# A nanobody against a DUF4332 domain-containing protein

The starting design is a 125-residue nanobody modelled against a DUF4332 domain-containing protein from Bacteroidota. Every structure and outcome described here comes from computation, and none from measurement.

Target sequence: MTGKTTIQEVLLFPQMKPENVQKKDSAERYTEIGVPTEWVEPLQKLGYDMVDKLKGLNPNKLHQDLCGYNKKNKLGLANPTKEMVEQWCLDPWD

Starting nanobody: QVQLVETGGGLVQAGGSLRLSCAASGRIASRLPLAWFRQAPGTEREFVALISRRGRTNYADSVKGRFVISRDNDKNMAYLQMNSLKSEDTAIYYCGALFRFPPNTDGIEDDVAYWGQGTQVTVSS

In silico complex, binder last:
């Protein structure tokens, strides 16, 4: 990739709006590691808006936070198992 | 779930040596960093040593040069070889498992996801 954008590429990417440019991962990034679809938005609202933010977390604390969020907000979801949350937190790096 | 069981504690004279073992079980146990902590009566539990899945280590300053942490992933074991023991080393020793190898050991106890039940080490003068 060159360090220069062609005129056509500039026209295809409209001027960046002042909206929040904080990126969040797509739902597919979460479901690839076993997060149920219904838990993607709750995870993002709890501050885990990138899948990498789950890696290395203490899964017991995360599980407790998810179960508490479900109850407090009356979501009526099936709580993930601790085993599921462990898988989300496994860090591929040492 | 990960379960940890410590063995090898006992009574030893100052200047002596002791080897602790931590048997880890569970589907993911071999993928987790493992650490040793200790707690003497009336004190906070303190970090002793940490080993990554691939063998990278970190030690508390109070034990550097005297203690050696190692692991055998085929047997799902971690070991703490304790040499030149002092009365100050008297404590209950705990094995812990983490989900990452942290960049430093400040507050590391809060990152531990699974704890063993502990094994007593008593160093007599």
């Amino acid at each position: 990739m060159t360090g220069k954008t062609t005129i056509q590429e500039v026209l295809l990417f409209p001027q960046m709006k002042p909206e929040n440019v904080q990126k969040k991962d797509s739902a597919e990034r979460y479901t690839e590691i076993g997060v149920p679809t219904e838990w993607v938005e709750p995870l993002q609202k709890l501050g885990y808006d990138m899948v990498d933010k789950l890696k290395g977390l203490n899964p017991n604390k995360l599980h407790q936070d998810l179960c508490g969020y479900n109850k407090k907000n009356k979501l009526g979801l099936a709580n993930p198992t601790k085993e599921m949350v462990e898988q989300w937190c496994l860090d591929p790096w040492d | 779930q990960v379960q940890l069981v410590e063995t090898g504690g006992g009574l030893v004279q100052a200047g002596g040596s002791l080897r602790l073992s931590c048997a880890a079980s569970g589907r993911i146990a071999s993928r987790l960093p493992l650490a040793w902590f200790r707690q003497a009566p009336g004190t906070e539990r303190e970090f002793v040593a940490l080993i990554s899945r691939r063998g990278r280590t970190n030690y508390a300053d109070s034990v550097k040069g005297r203690f050696v942490i190692s692991r055998d992933n085929d047997k799902n074991m971690a070991y703490l070889q304790m040499n030149s023991l002092k009365s100050e080393d008297t404590a209950i020793y705990y094995c812990g498992a983490l989900f990452r190898f942290p960049p430093n050991t400040d507050g590391i106890e809060d990152d531990v996801a699974y704890w063993g039940q502990g094994t007593q080490v008593t160093v007599s003068s």

Numbering is sequential along each chain and follows no antibody scheme. The binder leans mainly on CDR3, where Phe99 lies against target Gly56, Pro59, Glu86, Cys89 and Leu90. The backbones of binder Asp110, Val112 and Ala113 hydrogen-bond to target Lys61, Asn58 and Asn60 respectively. Target Glu86 bonds to binder Tyr114 and meets Ile28 of CDR1, while CDR2 gathers around the target's last residue, Asp94.

Each round alters the reference, meaning the best design so far.

## Round 1: D111L

Binder Asp111 only grazes target Asn58. Predicted binding under D111L is impaired. The leucine finds no steady partner, and binder Asp110 loses its backbone bond to target Lys61, though that loss need not be the cause.

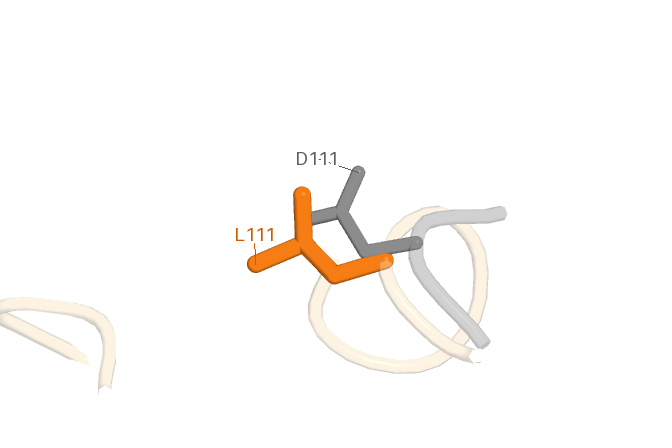
D111L, with the old side chain gray and the new orange; target residues, blue in other close-ups, are too distant to appear. The close-ups each come from a single predicted structure, whose polar contacts are dashed; the description keeps to bonds found in a majority of the models.

## Round 2: F99S/R100K/Y114F

Binder Phe99 covers the patch around target Pro59, Arg100 rests on target Gly56, and Tyr114 bonds to target Glu86. In silico, these changes should sharply lower affinity. No reliable pose emerges. Removing the central ring and the tyrosine hydroxyl could each contribute.

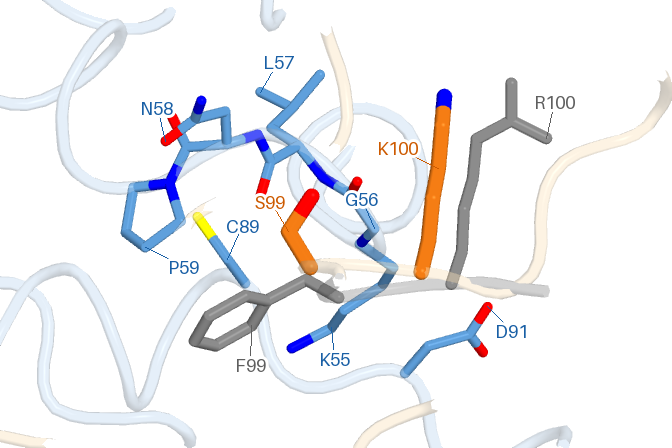
F99S/R100K laid onto the earlier pose, near target Gly56, Pro59 and Cys89.

## Round 3: D110E

Binder Asp110 bonds through its backbone to target Lys61. It would seem that D110E leaves predicted affinity about where it was. Glutamate keeps both the charge and the bond, which presumably depends little on side-chain length.

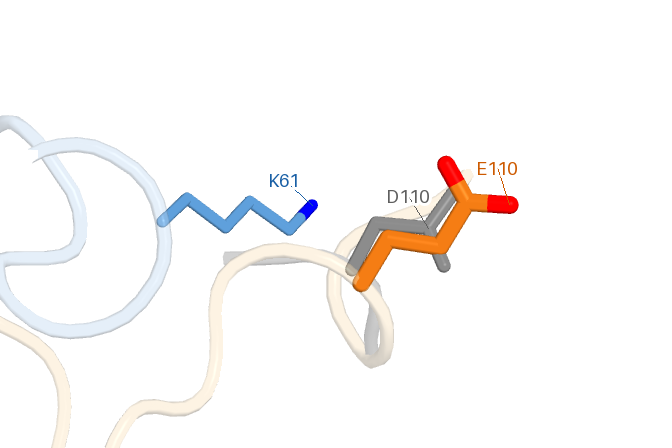
D110E beside target Lys61.

## Round 4: D110P

The same aspartate, bonded to target Lys61, becomes proline. The computed effect is roughly neutral for binding. Proline merely brushes target Asn58, and the backbone bonds to target Lys61 and from binder Val112 to target Asn58 both disappear. Neither seems essential, which leaves round 1 unexplained by its contacts.

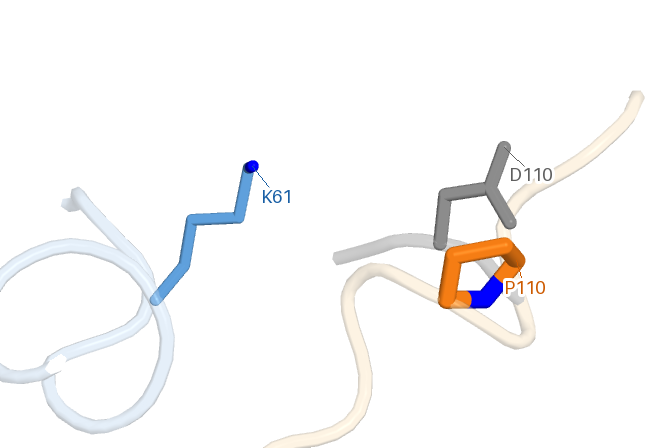
D110P beside target Lys61.

## Round 5: F99L/R100N/F101Y

Binder Phe99 and Arg100 meet the surface around target Gly56, while Phe101 skims target Asp94. What these changes produce in the model is much weaker binding. The nanobody cannot be placed with confidence. Leucine may be a poor substitute for a broad aromatic face, but its effect is not isolated.

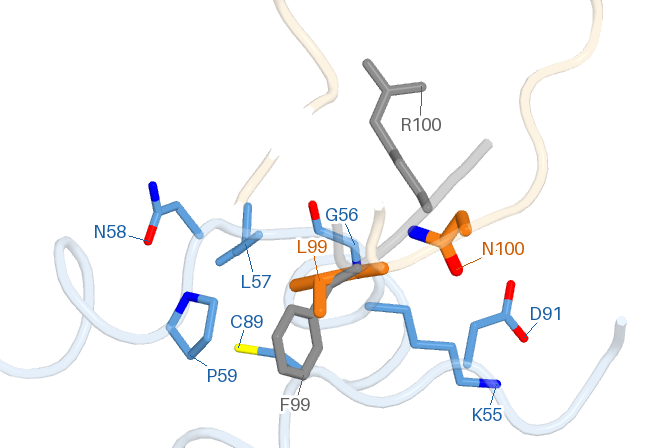
F99L/R100N near target Gly56, Pro59 and Cys89.

## Round 6: R56Y/A113S/Y114R

Binder Arg56 has no steady contact, Ala113 sits on target Pro59 and bonds to target Asn60, and Tyr114 bonds to target Glu86. Predicted binding is severely impaired. The pose becomes uncertain. Arginine could in principle pair with the glutamate, but this surface may prefer a small nonpolar residue followed by a ring.

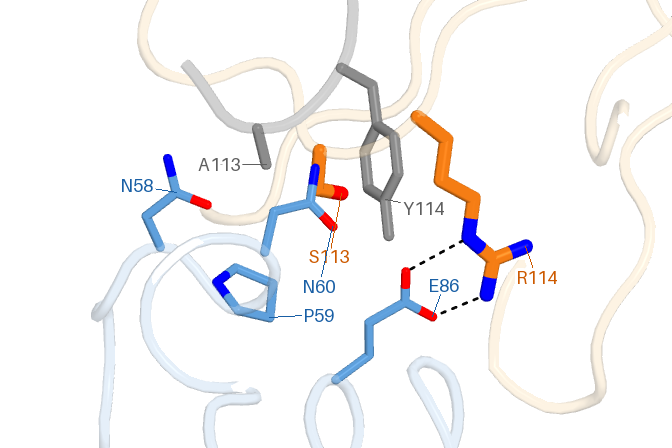
A113S/Y114R near target Pro59, Asn60 and Glu86.

## Round 7: R27L/R53V/F99Y

Binder Arg27 grazes target Gln87, Arg53 holds target Asp94, and Phe99 occupies the central patch. In silico, the combination should greatly lower affinity. No dependable pose results. The patch may not accommodate an added hydroxyl, although losing the arginines could matter as much.

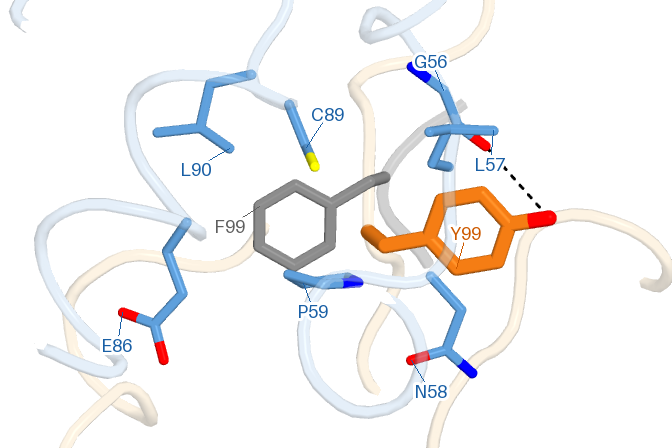
F99Y among target Gly56, Pro59, Glu86, Cys89 and Leu90.

## Round 8: P33T/P103E/D111L

Binder Pro33 and Pro103 make no steady contact, and Asp111 brushes target Asn58. These changes appear to leave predicted affinity higher, and the variant becomes the reference.

None of the new residues gains a contact. Elsewhere, binder Arg53 gains a bond to the backbone of target Asp94, and the backbone of binder Asp110 switches from target Lys61 to Asn58. Since D111L alone is unfavorable, replacing one or both prolines probably helps, perhaps by letting the loops settle differently.

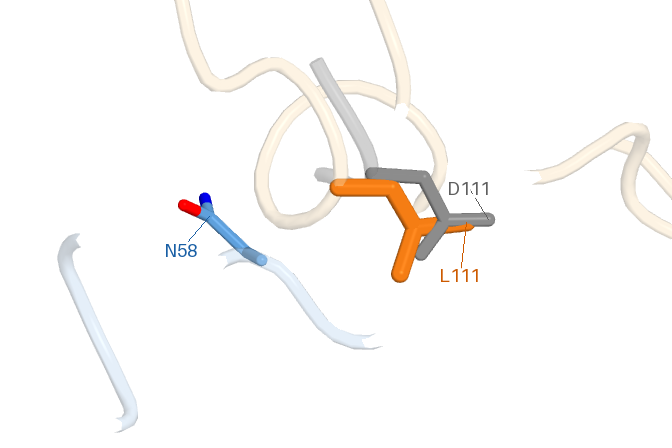
D111L beside target Asn58.

## Round 9: R27K/R31Y/R53I

In this reference, binder Arg27 forms a salt bridge with target Glu83, Arg31 touches target Leu90 and bonds to the backbone of target Asp91, and Arg53 holds target Asp94. The computed effect is strongly unfavorable for binding.

The pose shifts. Binder Tyr31 settles around target Trp39 and Ala78, while Lys27 and Ile53 make only glancing contacts. The arginines may have helped orient the nanobody toward the target's acidic tail.

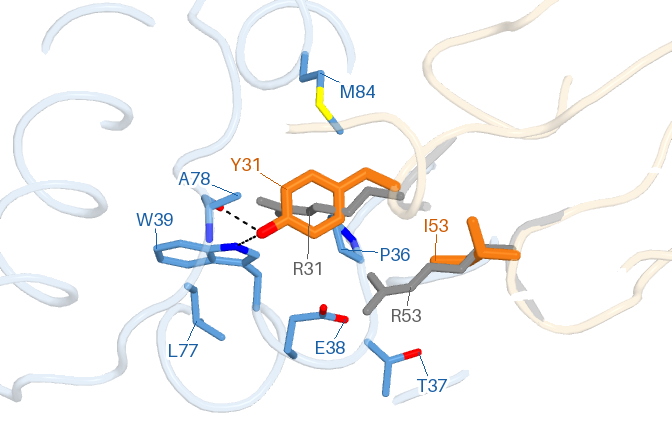
R31Y/R53I near target Pro36, Trp39 and Ala78, with the old binder laid onto the new pose.

## Round 10: R31M/R53S/R100H

Binder Arg31 and Arg53 bond to the target's tail, and Arg100 rests on target Gly56. The changes produce weaker predicted binding. Binder Met31 keeps target Leu90 but lacks the hydrogen bond, Ser53 scarcely reaches target Asp94, and Gln1 loses a bond to target Glu86. A new bond from binder His100 to the backbone of target Gly56 apparently cannot compensate.

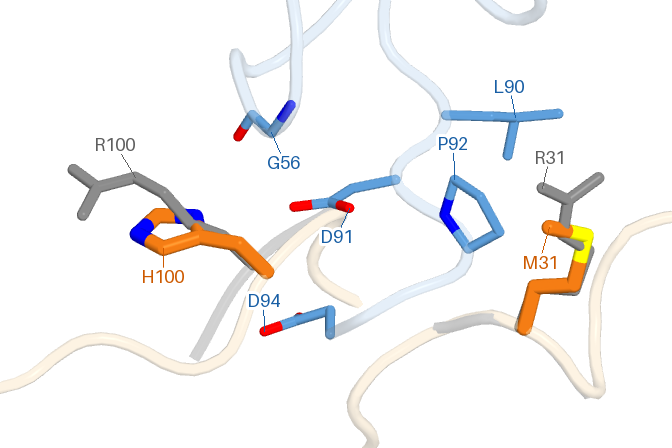
R31M/R100H near target Gly56, Leu90 and Asp91.

## Round 11: R31L/R100K/T105I

Binder Arg31 meets target Leu90 and Asp91, Arg100 meets target Gly56, and Thr105 has no steady partner. Predicted binding is improved, and all three changes pass into the reference.

Binder Leu31 lies against target Leu90, a natural nonpolar pairing, and Lys100 stays on target Gly56. Binder Ile105 makes no steady contact, and Arg53 loses its packing against target Asp94. These contacts neither explain the gain nor single out one change.

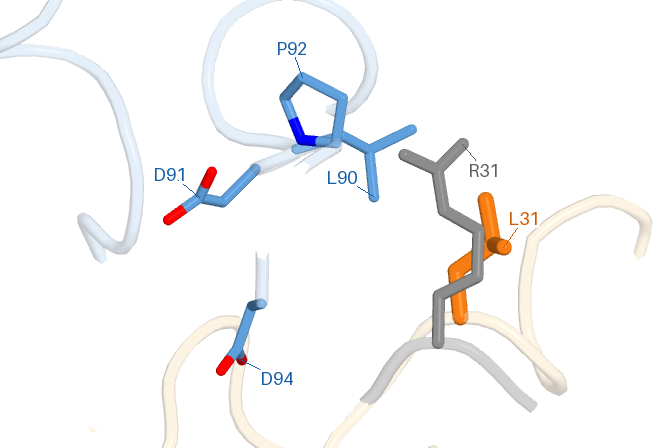
R31L near target Leu90, Asp91 and Pro92.

## Round 12: R27Q/F101Y/D110Y

Binder Arg27 now bonds to target Gln87, while the backbones of Phe101 and Asp110 bond to target Asp94 and Asn58. In silico, the changes should lower affinity. Binder Tyr101 keeps its bond, but Gln27 and Tyr110 lose theirs, which plausibly contributes.

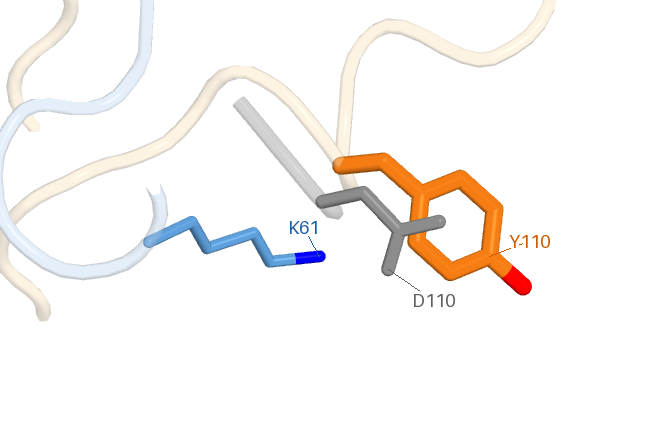
D110Y beside target Lys61.

## Round 13: P102R

Binder Pro102 has no steady contact with the target. It would seem that P102R leaves predicted affinity higher, and it joins the reference.

The arginine bonds to the backbone of target Gly56. Binder Lys100 gains a salt bridge with target Asp91 and contact with target Asp94, although binder Ile28 leaves target Leu90. Here the credit belongs to one change, which may work both by supplying a long hydrogen-bond donor and by freeing the loop from proline's constraint.

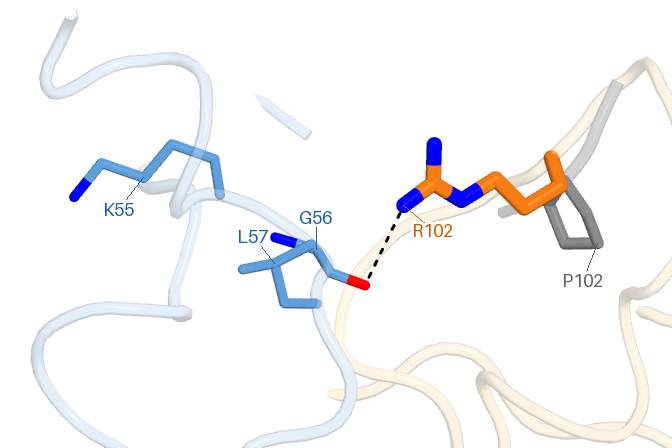
P102R beside target Lys55, Gly56 and Leu57.

## Round 14: R53K/R54Y/L111E

Binder Arg53 and Arg54 bond to the backbones of target Pro92 and Asp94, and Leu111 skims target Gly56 and Asn58. The computed effect is unfavorable for binding.

Binder Lys53 and Tyr54 bond instead to the backbones of target Asp91 and Pro92, while Glu111 stays peripheral. Binder Arg102 loses its bond to target Gly56, and Lys100 its packing against target Asp94. The rearranged grip on the tail may come at CDR3's expense.

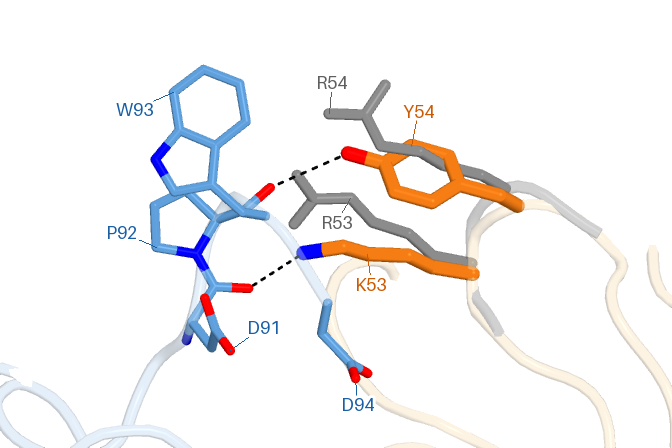
R53K/R54Y along target Asp91, Pro92, Trp93 and Asp94.

## Round 15: R53I/R54K/L111K

The same tail-bonding arginines and lightly touching leucine are replaced. What this produces in the model is weaker binding. Binder Ile53, Lys54 and Lys111 only brush target Pro92, Asp94 and Asn58 respectively. Net charge is unchanged, suggesting that positive charge alone cannot replace well-placed hydrogen bonds.

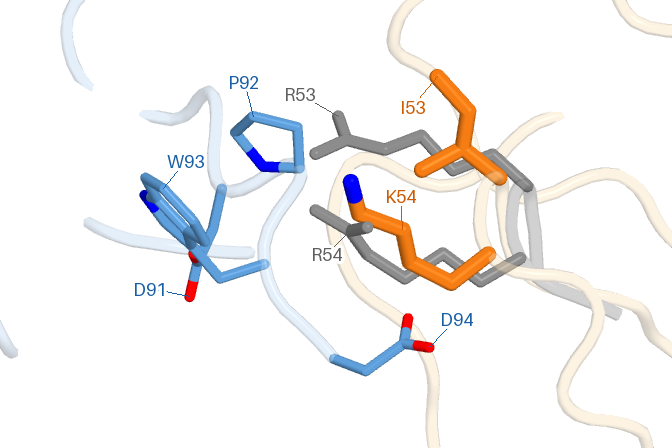
R53I/R54K along target Asp91, Pro92, Trp93 and Asp94.

## Round 16: R53Y/R102K/D110L

Binder Arg53, Arg102 and Asp110 bond to target Pro92, Gly56 and Asn58 respectively. Predicted binding is greatly impaired. No trustworthy pose remains, perhaps because the holds on the target's loop and tail are disturbed together.

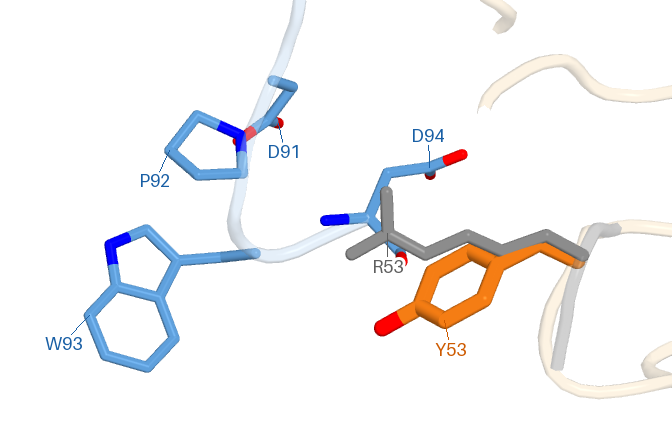
R53Y laid onto the earlier pose, near target Asp91, Pro92 and Asp94.

## Round 17: L31E/R53S/K100R

Binder Leu31 touches target Leu90, Arg53 bonds to target Pro92, and Lys100 pairs with target Asp91 while touching target Gly56 and Asp94. In silico, these changes should lower affinity.

Binder Glu31 still meets target Leu90, and Arg100 forms salt bridges with target Asp52 and Asp91. However, binder positions 53 and 54 both lose their bonds to the tail. That loss, or the added negative charge near an acidic surface, probably outweighs the extra bridge.

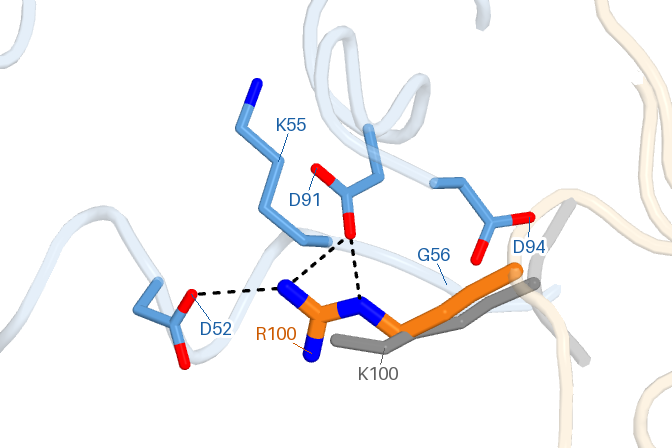
K100R near target Asp52, Lys55, Gly56 and Asp91.

## The final design

The best design overall comes from round 13 and carries R31L/P33T/R100K/P102R/P103E/T105I/D111L. It is predicted to bind far better than the start, with a confidently modelled interface.

Final sequence: QVQLVETGGGLVQAGGSLRLSCAASGRIASLLTLAWFRQAPGTEREFVALISRRGRTNYADSVKGRFVISRDNDKNMAYLQMNSLKSEDTAIYYCGALFKFRENIDGIEDLVAYWGQGTQVTVSS

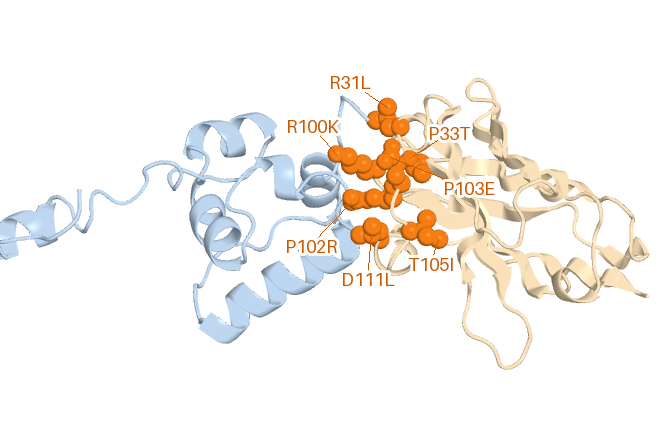
The final complex, with the target pale blue, the binder pale orange and side chains that differ from the start as orange spheres.

## What this target wants

The predictions favor a binder that spans the target's Gly56–Asn60 segment and its acidic tail. At the center they favor keeping binder Phe99 on the patch around target Pro59 and Leu90, a small Ala113, and Tyr114 as a donor to target Glu86. Every variant altering these loses its pose, though none alters them singly.

Around that core, the favored binder has a nonpolar Leu31 against target Leu90, a cationic Lys100 near target Asp91, and arginines at 53, 54 and 102 donating hydrogen bonds to the target's backbone. Only Arg102 is supported by an isolated change. Binder position 110 is more permissive, accepting glutamate or proline in the starting design.

The predictions argue against disturbing the core, replacing the CDR2 arginines at 53 and 54, or adopting D111L on its own. They also caution against gaining a new contact at the cost of the hold on the tail.